The target is an acyl carrier protein from Nocardia.

Target sequence: MTHNRIHTSSEVTDTVLRMFGTELDTEVRPHDAISDLSAIDSVKLMRLVTDLEDHYRISLDDDAVFTVTTVGDLIDLVSTTLDSQP

Starting binder: PSPEERREERIIELFYIFFRLRVGPEYIDMAAEIFLGIIEEFGLSVEQVIEKIMEVKRREGDESVSDEQLETLEAVVREQLAQ

Structure prediction before any mutation:
């Protein structure tokens, strides 16, 4: 293990919202439905997922990624994944 | 592998899971759209993307996505490229 990072729920929220907003060139909020965002470009969603994995050096569960409903659900998935790592 | 190669492989993994979860004629056009997006993003040929998908399928040991379904997807992708 080469990295030991401490991340708050607030920091994860800010990061996810900023990365989504930058990629989609729009303001993104936790209650936004991902299906509404991803209907524009499903490849962009996959890029955002890989960007988050790279940023936090985590691997999000494949099935979970495709079951989240809102951006807030994705934030929770990232936070939970970070908490479960050593 | 390089950081770019890792991202490419991960996106193809995510696409495979998407396609596996949405196996049906009503989803084939959406799958083809994503496939074309991958080609554009990484500068790959149709053959290269198919080969990478087959590698994921083999690694997963997964029979839920058949060769026939991949052939159908490939045919739709090639038709859209010809337009």
């Amino acid at each position: 293990m080469t990295h030991n990072r401490i991340h708050t729920s607030s920091e994860v929220t800010d990061t996810v919202l900023r990365m989504f907003g930058t990629e989609l060139d729009t303001e993104v909020r936790p209650h936004d439905a991902i299906s509404d965002l991803s209907a524009i470009d499903s490849v962009k969603l996959m890029r955002l997922v890989t960007d988050l994995e790279d940023h936090y050096r985590i691997s999000l569960d494949d099935d979970a990624v495709f079951t989240v409903t809102t951006v807030g659900d994705l934030i929770d998935l990232v936070s939970t994944t970070l908490d479960s790592q050593p | 592998p390089s950081p770019e190669e890792r991202r490419e492989e991960r996106i193809i993994e995510l696409f495979y899971i998407f396609f596996r979860l949405r196996v049906g004629p009503e989803y084939i056009d959406m799958a083809a759209e994503i496939f074309l997006g991958i080609i554009e993003e990484f500068g790959l040929s149709v053959e290269q993307v198919i080969e990478k998908i087959m590698e994921v399928k083999r690694r997963e040991g997964d029979e839920s996505v058949s060769d026939e379904q991949l052939e159908t997807l490939e045919a739709v992708v090639r038709e859209q490229l010809a337009q």

All structures and outcomes here are computed predictions, and none has been tested experimentally.

## Trial 1

L21I/I38A changes binder Leu21, in helix 1 against target Phe66, and Ile38, in helix 2 without a lasting target contact. With these in place, the binder is predicted to underperform the starting design. No reliable pose emerges, so contacts cannot explain the loss.

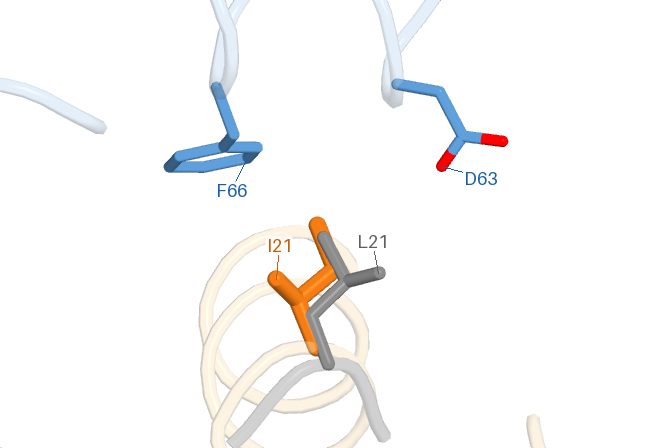
L21I near target Asp63 and Phe66, with the old side chain gray, the new one orange and target residues blue. Here and below, any dashes link polar atoms that lie close in one sampled model; only those that persist from model to model count as bonds in the text.

## Trial 2

I17S/F18W alters helix 1, where Ile17 touches target Asp62 and Phe66, and Phe18 touches target Met46 and Phe66. Predicted binding improves, and this becomes the working design. Both new residues keep those neighbors, and Ser17 adds a hydrogen bond to Asp62, although binder Leu21 leaves Phe66. A hydroxyl beside the carboxylate may help, as may a broader ring on the hydrophobic patch.

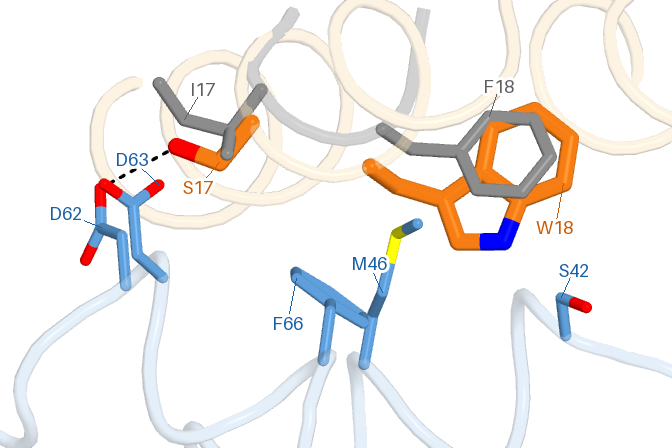
I17S/F18W with target Met46, Asp62 and Phe66.

## Trial 3

G37H/Q80R replaces Gly37, which grazes target Val43 from helix 2, and Gln80, in helix 4 with no steady target contact. All told, the variant is predicted to bind much more strongly, and both substitutions are kept. His37 lies against target Ile40 and Val43, binder Met30 and Glu33 reach target Ala39, and Leu21 returns to Phe66. Arg80 stays unengaged, so fuller helix 2 packing is the likelier cause, though it is not isolated.

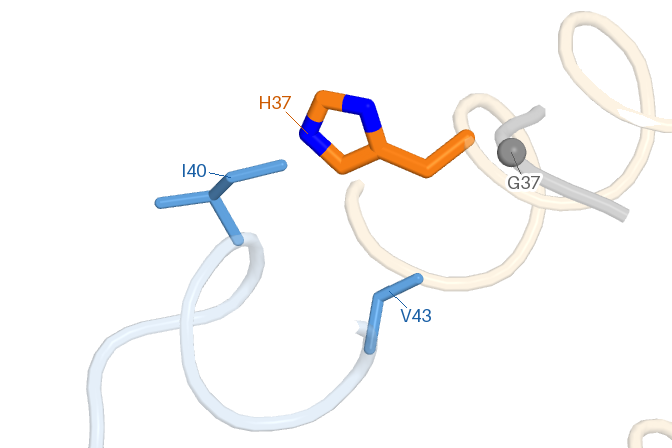
G37H with target Ile40 and Val43.

## Trial 4

W18F/H37G restores two starting residues, removing Trp18 from target Met46 and Phe66, and His37 from target Ile40 and Val43. Predicted affinity falls sharply. Phe18 keeps the same partners, but Gly37 only skims Val43, the contacts of binder Met30 and Glu33 with target Ala39 vanish, and Arg7 loses its packing against target Thr50. Surface covered by either larger ring may be what is missing.

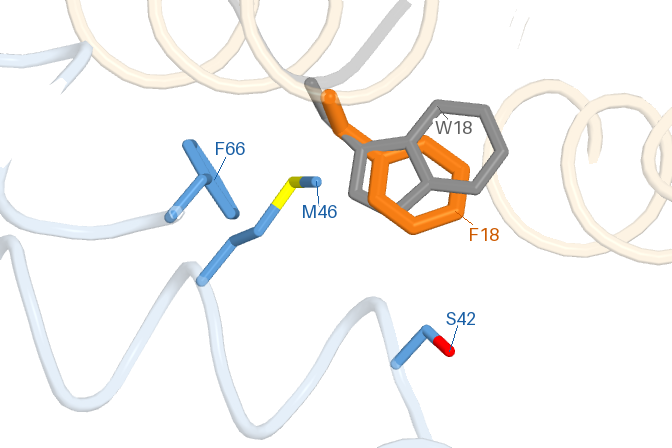
W18F with target Ser42, Met46 and Phe66.

## Trial 5

L14F/E41M changes Leu14, nestled among target Met46, Val49, Asp62 and Phe66, and Glu41, which forms a salt bridge with target Arg47. Predicted binding goes down steeply, and the model cannot place the binder with confidence. Phenylalanine may be too bulky for the leucine's site, though the lost ion pair could also count.

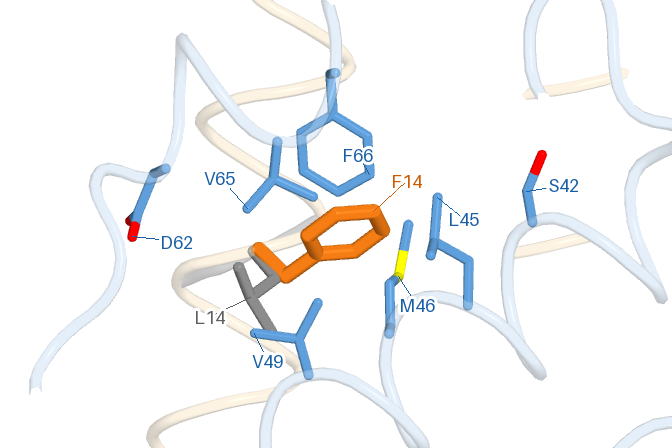
L14F overlaid on the working design's pose, among target Met46, Val49, Asp62 and Phe66.

## Trial 6

F15H/R20M substitutes two helix 1 residues: Phe15, against target Met46, and Arg20, paired with target Asp63. With these in place, the binder appears to fall far short of the working design. The pose is uncertain. Histidine is a more polar partner for methionine, and Met20 cannot form a salt bridge, so either could be responsible.

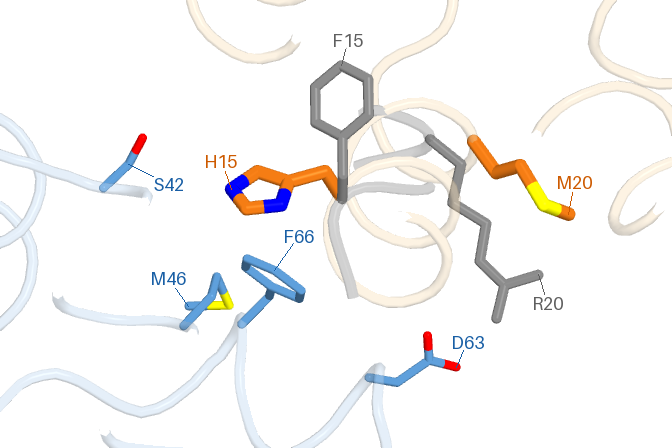
F15H/R20M with target Met46, Asp63 and Phe66.

## Trial 7

R10L/F15D again changes Phe15, beside target Met46, along with Arg10. This helix 1 arginine rests against target Thr50, forms salt bridges with Glu53 and Asp62, and hydrogen-bonds to the Leu60 backbone. Predicted binding suffers badly, and no dependable pose is found. Leucine offers none of those polar interactions, and aspartate probably suits the hydrophobic Met46 poorly.

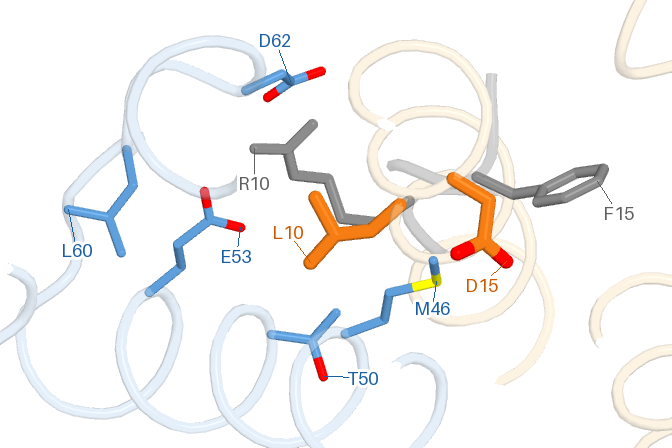
R10L/F15D overlaid on the working design's pose, with target Met46, Glu53, Leu60 and Asp62.

## Trial 8

L14E/E41D replaces Leu14, among target Met46, Val49, Asp62 and Phe66, and shortens Glu41, the partner of target Arg47. All told, the variant is expected to bind far more weakly. Its placement is unresolved, but Glu14 would plausibly bury a negative charge in a greasy site next to Asp62. Asp41 may also have too little reach.

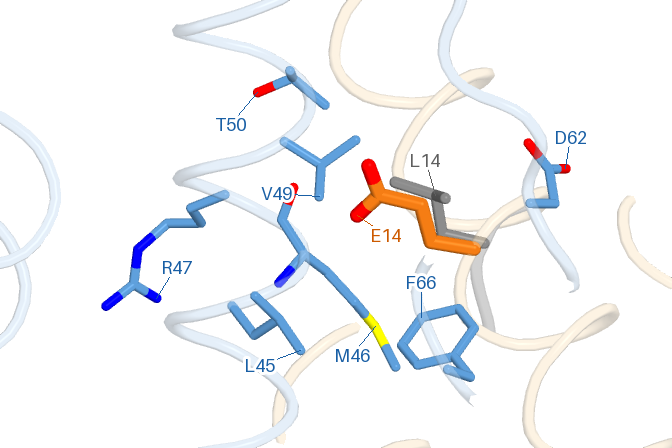
L14E overlaid on the working design's pose, near target Met46, Val49, Asp62 and Phe66.

## Trial 9

S17I/W18L exchanges Ser17, hydrogen-bonded to target Asp62 and touching Phe66, and Trp18, against target Met46 and Phe66. Computed affinity drops a long way. Both replacements keep the same neighbors, but the hydrogen bond goes and leucine offers less surface than tryptophan. Touching the same residues is apparently not enough.

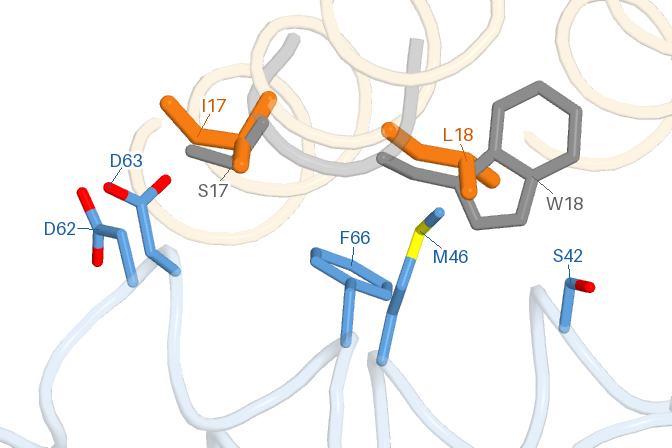
S17I/W18L with target Met46, Asp62 and Phe66.

## Trial 10

R10M/F15I takes Arg10 from target Thr50, Glu53, Leu60 and Asp62, and Phe15 from target Met46. Predicted binding goes down heavily, with no trustworthy pose. Methionine is long but uncharged, and isoleucine is hydrophobic but has no ring, suggesting that arginine's charged tip, the aromatic face or both matter.

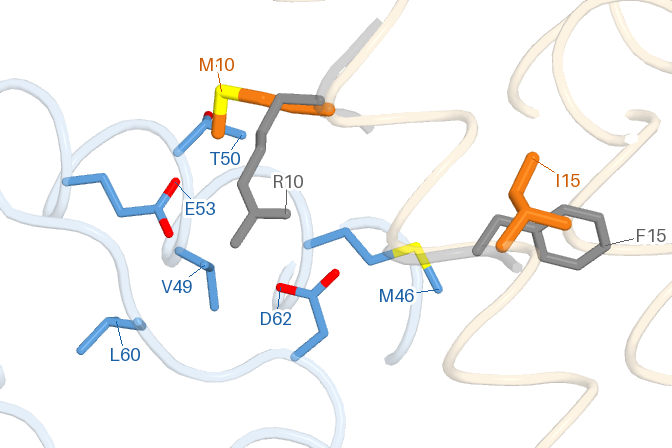
R10M/F15I overlaid on the working design's pose, with target Met46, Thr50, Glu53 and Asp62.

## Trial 11

R7E/W18L changes Trp18, against target Met46 and Phe66, and Arg7 in helix 1. That arginine hydrogen-bonds to target Thr50 and pairs with Asp51, but lies near the like-charged Arg47. With these in place, the binder is predicted to trail the working design. Glu7 switches to a salt bridge with Arg47, Leu18 keeps its neighbors, and binder Ser17 loses its hydrogen bond to target Asp62. The new ion pair seemingly cannot offset the lost bonds and smaller side chain.

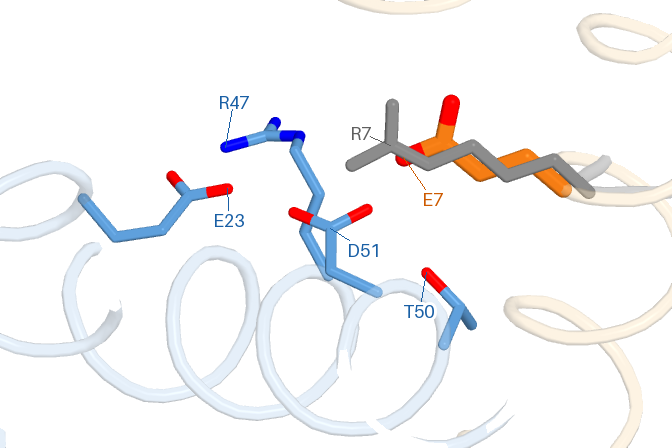
R7E with target Arg47, Thr50 and Asp51.

## Trial 12

E41Q/E60L removes two binder acids: Glu41, paired with target Arg47, and Glu60, in helix 3 near the like-charged target Asp62. Predicted binding improves, and both substitutions join the working design. Gln41 hydrogen-bonds to Arg47 and lies along it, so the salt bridge appears dispensable. Leu60 makes no persistent target contact, but losing the acid may relieve repulsion. The two effects cannot be separated.

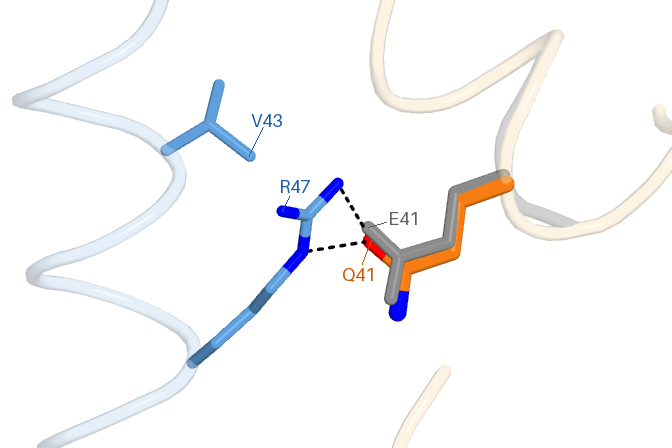
E41Q with target Val43 and Arg47.

## Trial 13

R10S/I34A shortens Arg10, which engages target Thr50, Glu53, Leu60 and Asp62, and Ile34, in helix 2 against target Ala39, Ser42 and Val43. All told, the variant is predicted to bind much more weakly. It has no well-defined pose. Both replacements are probably too short to reach the old partners, loosening two helices at once.

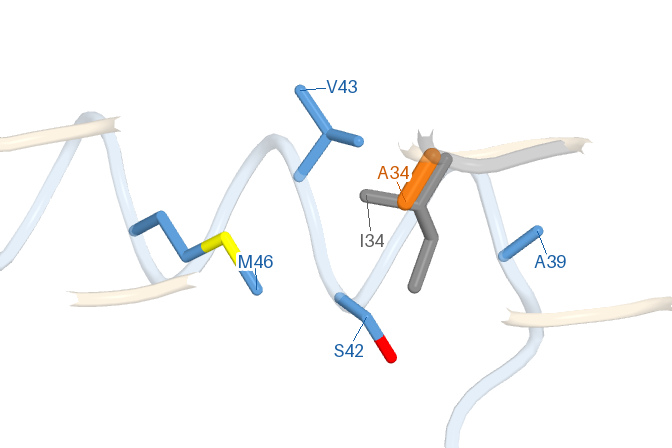
I34A overlaid on the working design's pose, with target Ala39, Ser42 and Val43.

## Trial 14

R7L/R20Y replaces Arg7, bonded to target Thr50 and Asp51, and Arg20, paired with target Asp63. Modelled affinity falls markedly. Leu7 keeps only packing against Thr50, Tyr20 just brushes Asp63, and binder Gln41 no longer lies along target Arg47. Losing salt bridges to this acidic surface is the likely cost.

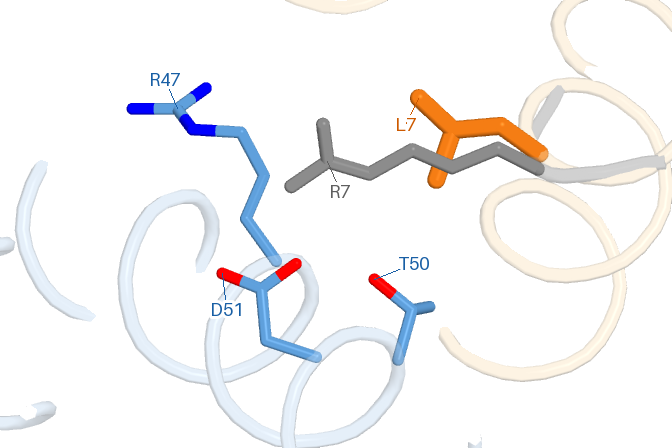
R7L with target Arg47, Thr50 and Asp51.

## Trial 15

F15Y/S17D changes Phe15, against target Met46, and Ser17, which hydrogen-bonds to target Asp62 and touches Phe66. Predicted binding stays about where it is, and neither substitution is kept. Tyr15 preserves the aromatic contact. Asp17 loses the hydrogen bond and Phe66 and sits near target Asp62 and Asp63, so the contacts do not explain the tolerance.

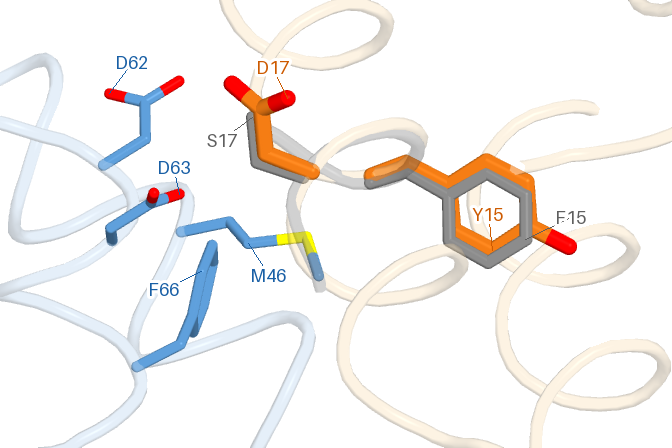
S17D/F15Y with target Met46, Asp62, Asp63 and Phe66.

## Trial 16

E13P/E33D alters Glu13, in helix 1 near the like-charged target Asp62, and Glu33, in helix 2 against target Ala39. With these in place, the binder is predicted to roughly match the working design, which is retained. Pro13 grazes Asp62 and Asp33 still meets Ala39. Binder Glu4 gains a salt bridge to target Arg47 and Arg6 meets target Asp54. Meanwhile binder Arg7 nears Arg47 and loses its hydrogen bond to target Thr50, and Ile11 leaves both residues. Gains and losses may cancel.

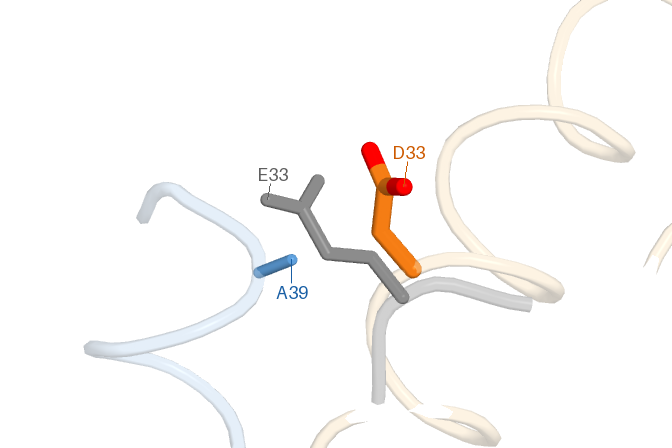
E33D with target Ala39.

## Trial 17

R10K/I11R changes Arg10, with its links to target Thr50, Glu53, Leu60 and Asp62, and Ile11, against target Met46, Arg47 and Thr50. Predicted binding suffers severely, and no convincing pose is obtained. Lysine keeps the charge but may not bridge as many partners, while Arg11 would bring a positive charge toward Arg47.

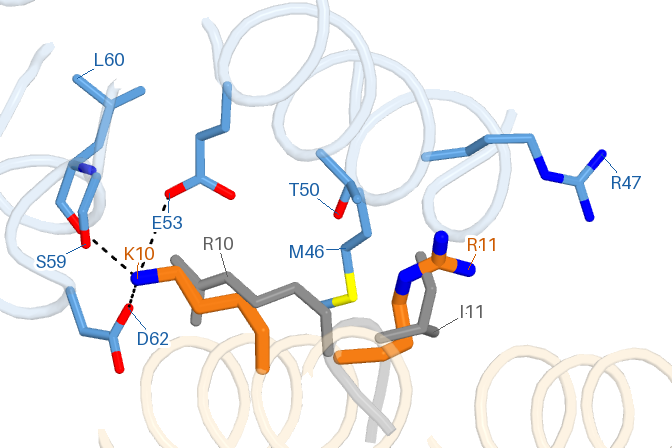
R10K/I11R overlaid on the working design's pose, with target Met46, Arg47, Glu53 and Asp62.

## Trial 18

R7K/L21A replaces Arg7, bonded to target Thr50 and Asp51, and Leu21, now only lightly touching target Asp63, Phe66 and Thr67. All told, the variant is predicted to bind more weakly. Lys7 pairs with target Asp51 and Asp54 and still touches Thr50, but without the hydrogen bond, and Ala21 loses contact. Charge alone may not replace arginine, or Leu21 may matter more than its light contacts suggest.

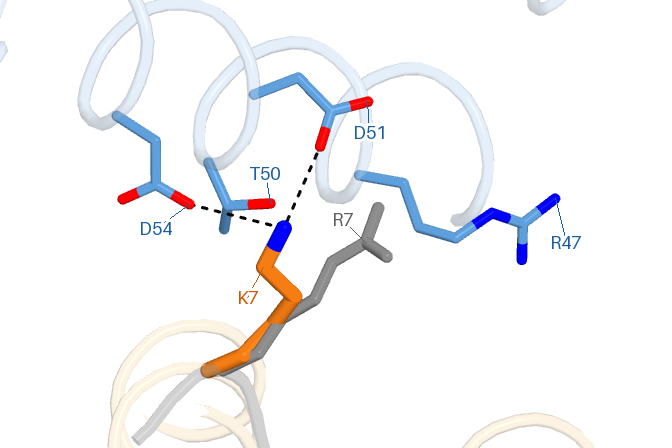
R7K with target Thr50, Asp51 and Asp54.

## The best design

The design from trial 12 is the best overall, carrying I17S/F18W/G37H/E41Q/E60L/Q80R. It is predicted to bind far better than the starting binder, with a confidently modelled interface.

Final sequence: PSPEERREERIIELFYSWFRLRVGPEYIDMAAEIFLHIIEQFGLSVEQVIEKIMEVKRRLGDESVSDEQLETLEAVVRERLAQ

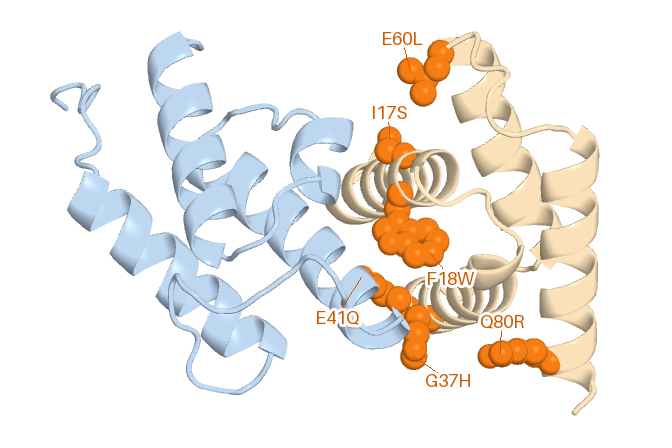
The final complex, with the target pale blue, the binder pale orange and side chains that differ from the start as orange spheres.

## What the target wants

Substitutions came in pairs, so preferences at single positions are inferences. The predictions favor a hydrophobic center on helix 1 covering target Met46, Val49 and Phe66: binder Ile11, Leu14, an aromatic Phe or Tyr at 15, and Trp18. Variants with charge at 11, 14 or 15, a ring at 14, or a smaller residue at 18 fare worse, as do those replacing Leu21.

Around that center, the predictions favor arginines facing the target's acids: binder Arg7 for Asp51, Arg20 for Asp63, and especially Arg10 for Glu53, Asp62 and the Leu60 backbone. Every variant lacking Arg10 loses a reliable pose, even with lysine there. A small polar residue appears to suit binder position 17, and an uncharged one position 60.

On helix 2, the predictions favor Ile34 and His37 covering target Ala39, Ile40, Ser42 and Val43, with Gln41 along target Arg47. They argue against trimming this face to alanine or glycine, and against trading the helix 1 arginines for uncharged side chains.